The target was the ATP-dependent DNA helicase sgs1 from Puccinia graminis f. sp. tritici.

Target sequence: MQCEVLSVQLQESFNQLFAQTYTKQTLFGPDDLFQKHHIDSIIGNLDGCTTLAQLRKLIGGQTIPGQLEGLLETVIAFREGPLAEDTRLEMEREKSEKEAALAKAQEEEDKQAHKHAVKIEAERLAKLQEEERRQIEMELRMKRKKVEDSWKAKQAAHMAMLVRLAGEDAEMRGVKSIHHGR

Starting minibinder sequence: MKISKDEEKEFAKYLIEQLEILIPPLIFFIKDISKNPDDPDVNIESAKKTLENLIRLLVKALEMLIEVISKA

Co-folded model of the target and the binder:
């Protein structure tokens, strides 16, 4: 609607320049040199179209001397009109809404990233605690085995001593009295 | 309808004038886009479309001229 007004104004501006530049009949028209995609690029980036350099970047260059100057004058005249004020306010509202939506999405993404980081850290700590517990259990098992082995060794030594003493007693008496059953 | 030899010469002259008219905007456009050859903000797609269209117009005019010359 407001963009349609600017579109017509841009076309009329270029058509006038074309007619001034080419006074003879040509095989081509103004719409061959300044096309709809050029107009769409200007309208879609109206806020960023304030200098000749910016306009040149938007349409990719110019084909006729004075093209950029005439088009920029048209954009500036449109921007300073009452229709442009309504368009500017609408664009500012849309920009603010998009910025708020992006901020909310970023905040939610940050919350999810934080929750994930907390979960990973908790899992890391749980693994470390499990490893520590396993080490303690291994150490305790090793200590029990040492005690058990030591106790078994003392029992074996005691039994060996009892067998030796019984054999020695039998030799002193000259009789194998330890075999009498008992 | 057949065209007289005089009419063929005038049409070829007209086509030559059209080529002379088309070349300056092509050269001007090429010079204009060459001022900032590596500018990342340039609408390259728009520049390609403009160049392609200028080339299309030039080729069309050349094809018409070649046809006139080959029949003379």

All structures were modeled rather than measured, so every effect on binding reported here is a prediction.

The first design carried N53T, in the binder's second helix, where Asn53 had hydrogen-bonded to the backbone of target Asp32 and rested against target Gln35. It came out ahead of the starting design in the prediction and became the parent for further mutations. Thr53 reversed the arrangement, packing against Asp32 and hydrogen-bonding to Gln35. A compact, branched side chain probably fitted this spot better than the amide.

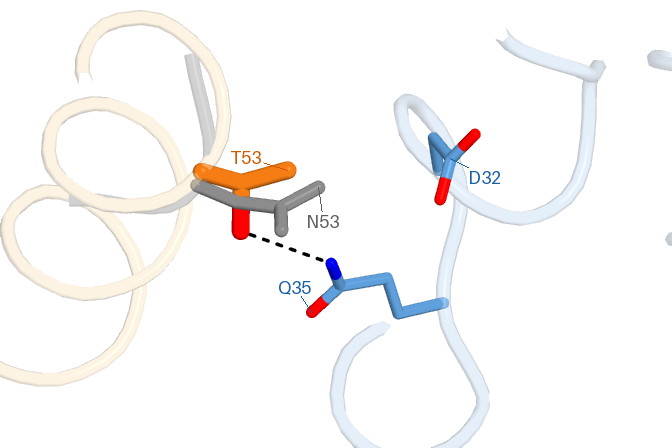
N53T beside target Asp32 and Gln35, with the old side chain in gray, the new one in orange and target residues in blue. Only one of the repeated predictions is pictured each time, with dashes for its possible hydrogen bonds; the discussion ignores those that don't recur across predictions.

V42A shortened a residue in the loop between the binder's helices, where Val42 only grazed target Lys57 and Gly60. Predicted binding was essentially unchanged, and the parent was retained. Ala42 kept a faint contact with Lys57, suggesting that the valine had contributed little.

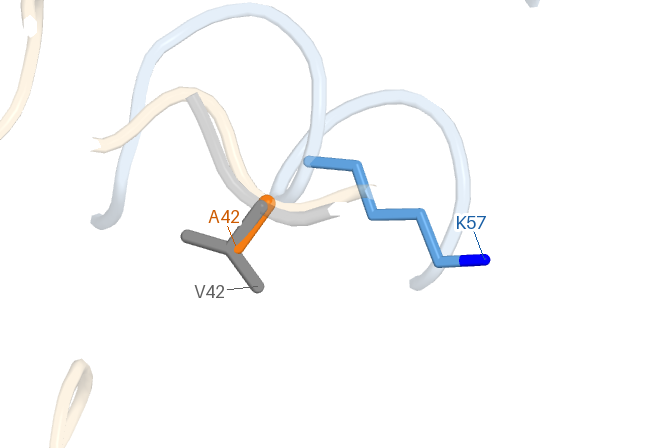
V42A near target Lys57, with the old binder superimposed on the new pose.

V42I lengthened the same lightly engaged valine. This design scored level with the parent and was set aside. Ile42 settled against target Gly60, but the added contact was apparently too peripheral to matter.

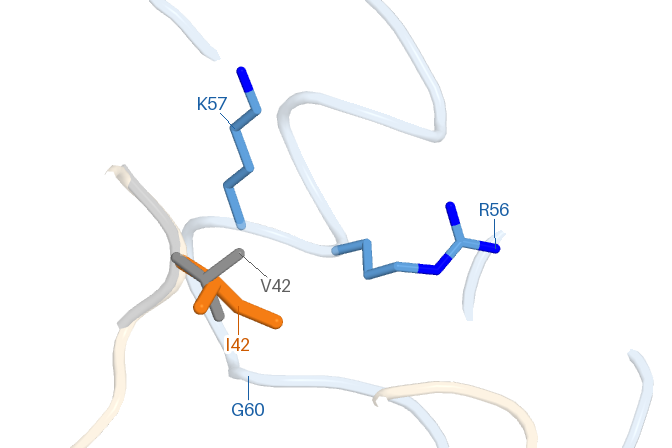
V42I with target Arg56, Lys57 and Gly60.

I21E placed a charge in the binder's first helix, where Ile21 lay against target Tyr22, Thr26 and Phe28. Predicted affinity decreased, and the mutation was dropped. Glu21 retained only the Phe28 contact. Elsewhere, binder Pro25 gained contact with Tyr22, while binder Asp32 stopped packing against target Arg56. The likely cost was the exchange of hydrophobic packing for a carboxylate, which is poorly accommodated beside aromatic rings.

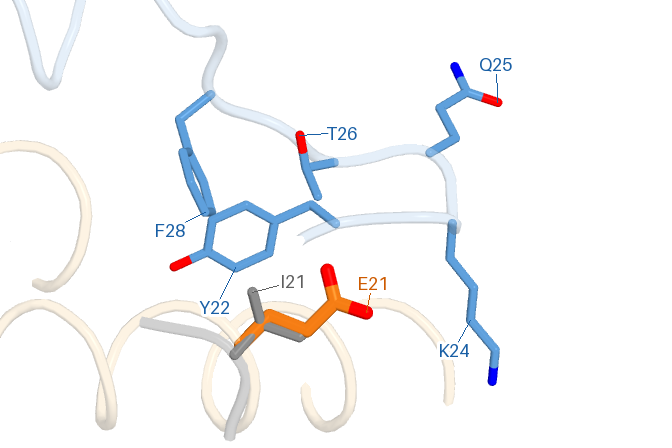
I21E with target Tyr22, Lys24, Gln25, Thr26 and Phe28.

N43S altered the binder's loop at Asn43, which made a backbone-to-backbone hydrogen bond with target Lys57, hydrogen-bonded to the backbone of target Leu58 and packed against that residue. The design scored below the parent. Ser43 preserved the main-chain bond to Lys57 but lost its hold on Leu58, probably because serine was too short to reach.

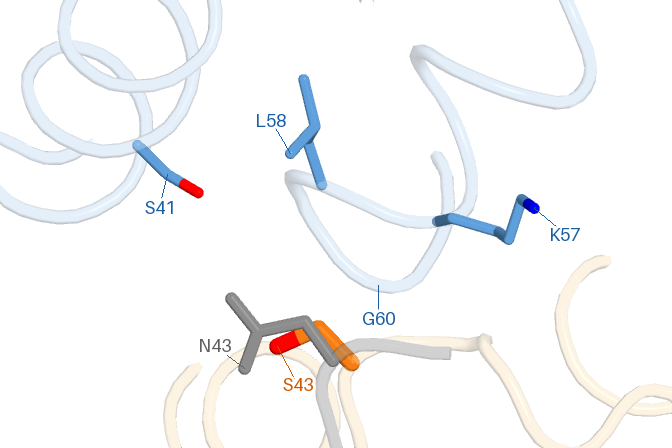
N43S with target Ser41, Lys57, Leu58 and Gly60.

N43H put an imidazole ring in place of the same asparagine, the partner of target Lys57 and Leu58. Predicted binding was weaker, and Asn43 stayed. His43 merely brushed Lys57 and Gly60 of the target, without even the main-chain bond, and binder Ser46 lost a hydrogen bond to target His38. Together with the serine result, this suggested that the site favored the particular length and hydrogen-bonding geometry of asparagine.

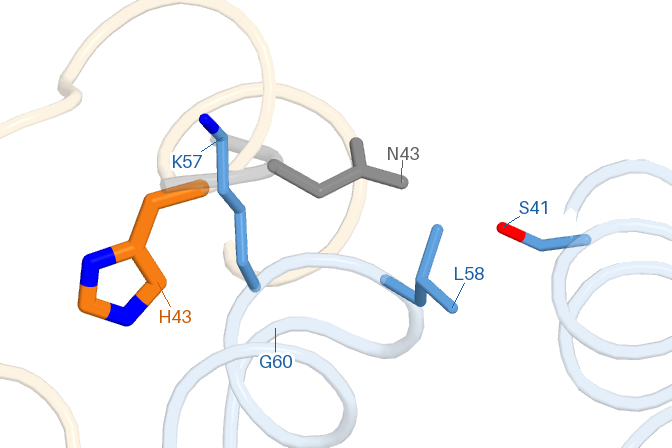
N43H with target Ser41, Lys57, Leu58 and Gly60.

D39V replaced the binder's loop residue Asp39, which packed against target Lys57 and formed a salt bridge with it. The design came out far behind in the prediction and was discarded. It could not be placed on the target with confidence, so no new contacts could be assigned. Loss of the charge pair was a plausible cause, although valine may also have disturbed the shape of the loop.

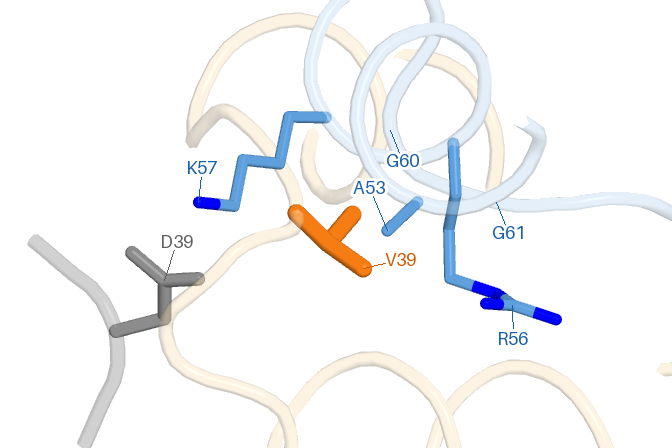
D39V superimposed on the earlier design's pose, with target Ala53, Arg56, Lys57, Gly60 and Gly61.

N36I changed another binder loop residue, Asn36, which had no consistent contact with the target. Predicted affinity increased, and this design became the parent. Ile36 packed against target Arg56 and Gly60. Binder Ser46 switched its hydrogen bond from target His38 to His37, while binder Phe29 and Asp41 lost their packing against target Gln62 and Lys57, respectively. The aliphatic stem of arginine and the exposed backbone of glycine can both support a nonpolar side chain, and covering them probably outweighed those losses.

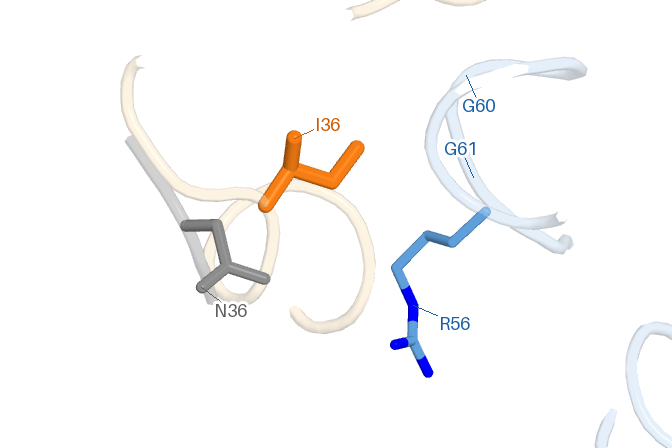
N36I with target Arg56, Gly60 and Gly61.

In the binder's second helix, S46N replaced a serine that hydrogen-bonded to target His37 and lay against target Ile59. The prediction did not separate this design from the parent, so Ser46 remained. Asn46 kept those interactions, added hydrogen bonds to target Ser41 and the Leu58 backbone, and packed against His38. The richer network may have only repaid the cost of stripping water from the polar groups involved.

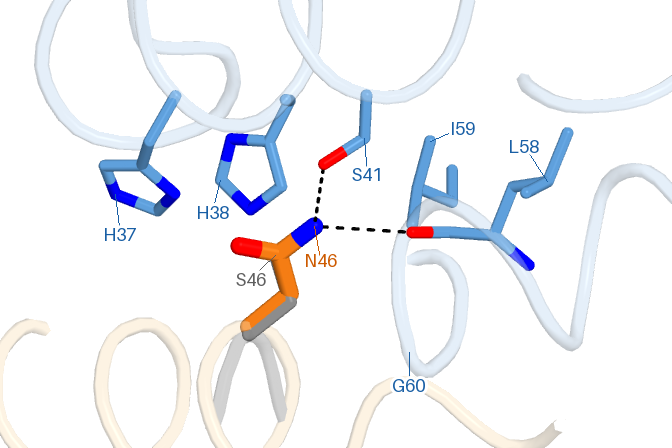
S46N with target His37, His38, Ser41, Leu58, Ile59 and Gly60.

A47S added a hydroxyl to binder Ala47, which sat against target Gly60. Predicted affinity held steady, and the mutation was not adopted. Ser47 maintained the packing and hydrogen-bonded to the Gly60 backbone, while binder Ser46 traded its bond to target His37 for bonds to His38 and the Ile59 backbone. These polar rearrangements appeared to be roughly equivalent in value.

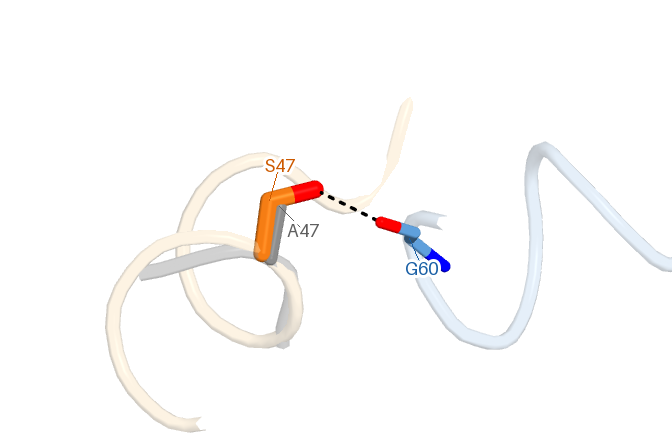
A47S beside target Gly60.

P25I replaced a proline within the binder's first helix that touched target Thr63. The design scored above the parent and took its place. Ile25 kept the Thr63 contact and also reached target Tyr22 and Phe28, although binder Ile21 lost contact with target Thr26. The larger hydrophobic side chain probably filled the space beside the aromatic rings more completely. Restoring a backbone NH, which proline lacks, may also have steadied the helix.

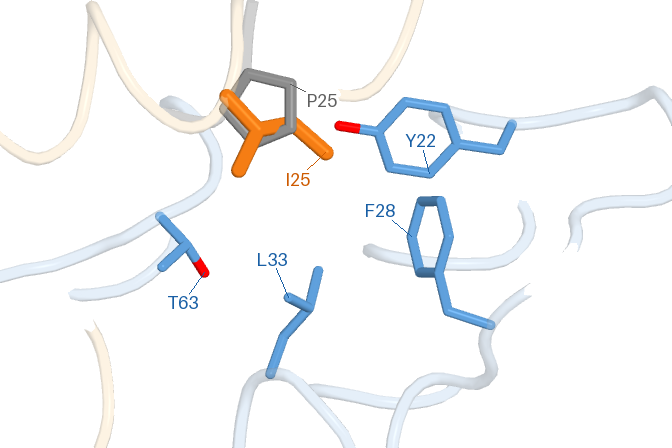
P25I with target Tyr22, Phe28, Leu33 and Thr63.

A47S was then tested on the parent containing Ile25, in which binder Ala47 still rested on target Gly60. The two scored about equally, and alanine was kept. Ser47 again packed against Gly60 and bonded to its backbone, while binder Ser46 again lost its bond to target His37. Either small residue seemed adequate here.

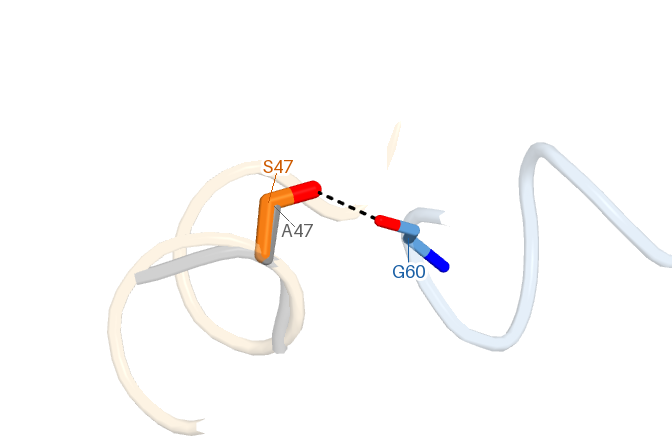
A47S in the Ile25 background, beside target Gly60.

Q18N shortened Gln18 in the binder's first helix, which hydrogen-bonded to the backbones of target Gln25 and Leu27 and packed against Thr26 and Leu27. Predicted binding was similar, leaving the parent in place. Asn18 lost the Gln25 bond but kept the rest. Binder Tyr14 gained packing against Gln25 and a hydrogen bond to the Thr26 backbone, which may have compensated for the shorter reach.

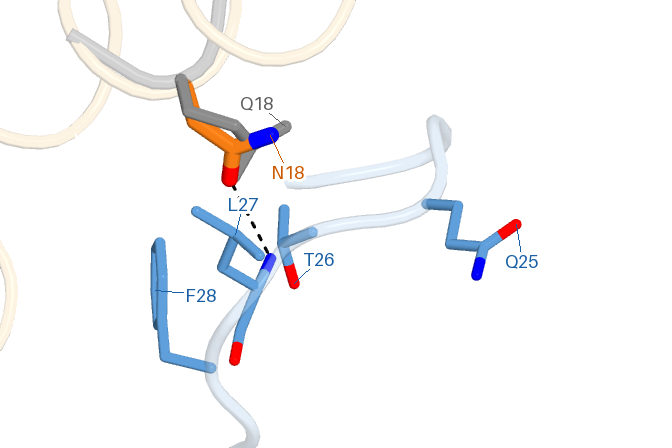
Q18N with target Gln25, Thr26, Leu27 and Phe28.

V42A was also repeated, with binder Val42 now packed against target Lys57. The design came out even in the prediction and was not carried forward. Ala42 made only glancing contact with Lys57, further evidence that packing at this position counted for little.

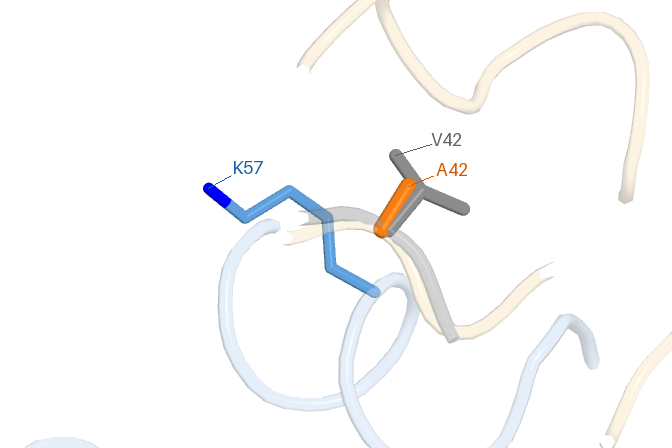
V42A in the updated parent, near target Lys57.

I33Y introduced an aromatic ring into the binder's first helix, where Ile33 skimmed target Gly60 and Gly61. Predicted affinity did not change appreciably, and Ile33 was retained. Tyr33 only skirted Gly60, although binder Ile36 gained contact with target Lys57. The extra bulk apparently found little target surface to cover.

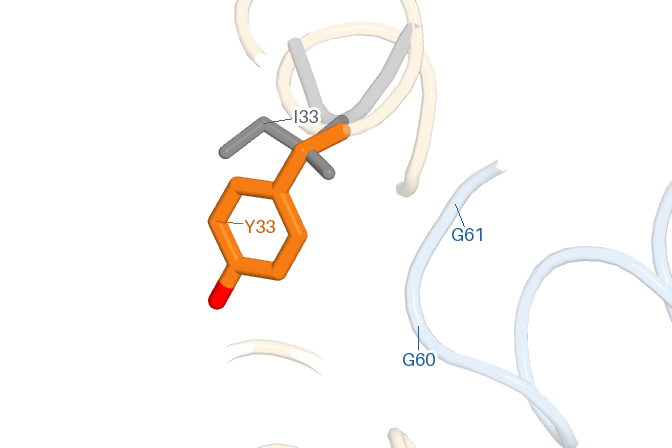
I33Y with target Gly60 and Gly61.

K49N removed a positive charge from the binder's second helix, where Lys49 leaned on target His37. This design scored on a par with the parent, which was kept. Asn49 hardly reached His37, implying that neither the lysine's packing nor its charge was important.

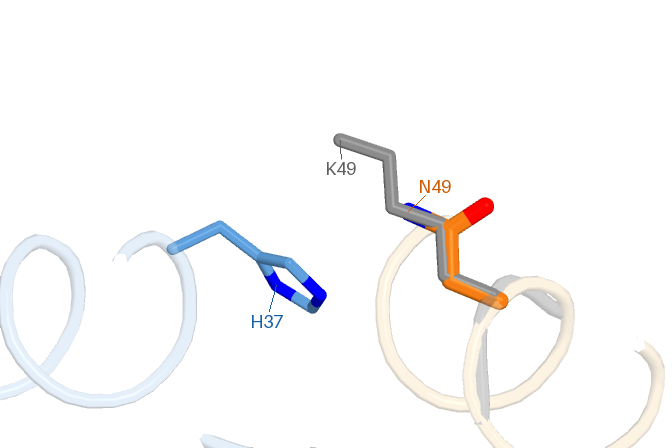
K49N beside target His37.

T53V exchanged a hydroxyl for a methyl group at binder Thr53, which packed against target Asp32 and hydrogen-bonded to target Gln35. Predicted binding was neither stronger nor weaker, and threonine remained. Val53 kept the Asp32 packing without the hydrogen bond. The earlier gain from N53T therefore probably came from the branched shape that threonine and valine share.

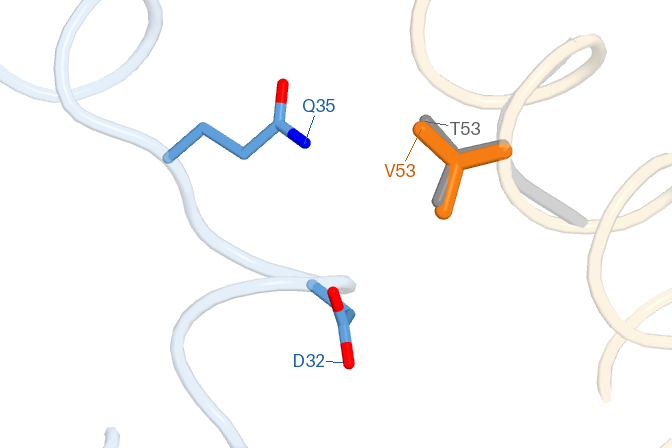
T53V with target Asp32 and Gln35.

F29Y added a hydroxyl to Phe29 in the binder's first helix, whose ring lay against target Gly61 and Thr63. The design tied with the parent in the prediction and was not adopted. Tyr29 hydrogen-bonded to the target's Gly60 backbone and packed along Gly60 through Thr63, but binder Ile25 lost contact with Thr63. The gains and the loss may have cancelled.

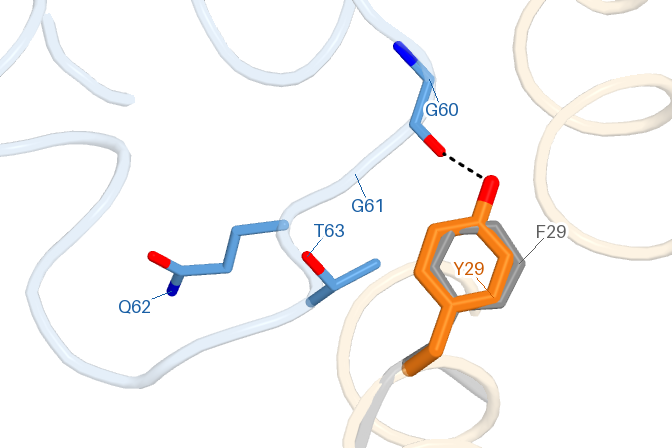
F29Y with target Gly60, Gly61, Gln62 and Thr63, with the old binder superimposed on the new pose.

The best design overall combined N53T, N36I and P25I. Its predicted binding was far stronger than that of the starting design, and its interface was modeled with confidence.

Final minibinder sequence: MKISKDEEKEFAKYLIEQLEILIPILIFFIKDISKIPDDPDVNIESAKKTLETLIRLLVKALEMLIEVISKA

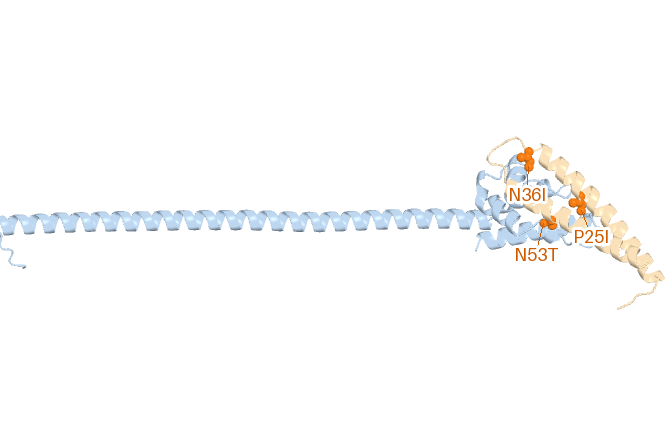
The final complex, with the target in pale blue, the binder in pale orange and side chains that differ from the start as orange spheres.

The predictions favored hydrophobic side chains in two regions. Binder Ile21 and Ile25 covered target Tyr22 and Phe28, with Ile25 also reaching Thr63, and binder Ile36 covered target Arg56 and Gly60. Binder Phe28 and Phe29 lay along the target's loop from Gly61 to Pro65, and tyrosine served equally well at position 29. Binder Leu22 and Leu57 also packed on target Phe28, but neither they nor binder Phe28 were varied.

The polar residues that mattered most in the predictions were in the binder's loop: Asp39, paired with target Lys57, and Asn43, bonded to the target's backbone at Lys57 and Leu58. Binder Asp32 engaged target Arg56 and Gln62, though its contribution was not tested. Binder position 53 favored a small branched residue against target Asp32, with or without a hydroxyl.

Binder positions 18, 33, 42, 46, 47 and 49 tolerated the substitutions tried, and extra hydrogen bonds at 29, 46 and 47 brought no predicted benefit. The predictions argued against a negative charge at position 21, proline at 25, serine or histidine at 43 and, most strongly, trading the acidic side chain at 39 for valine.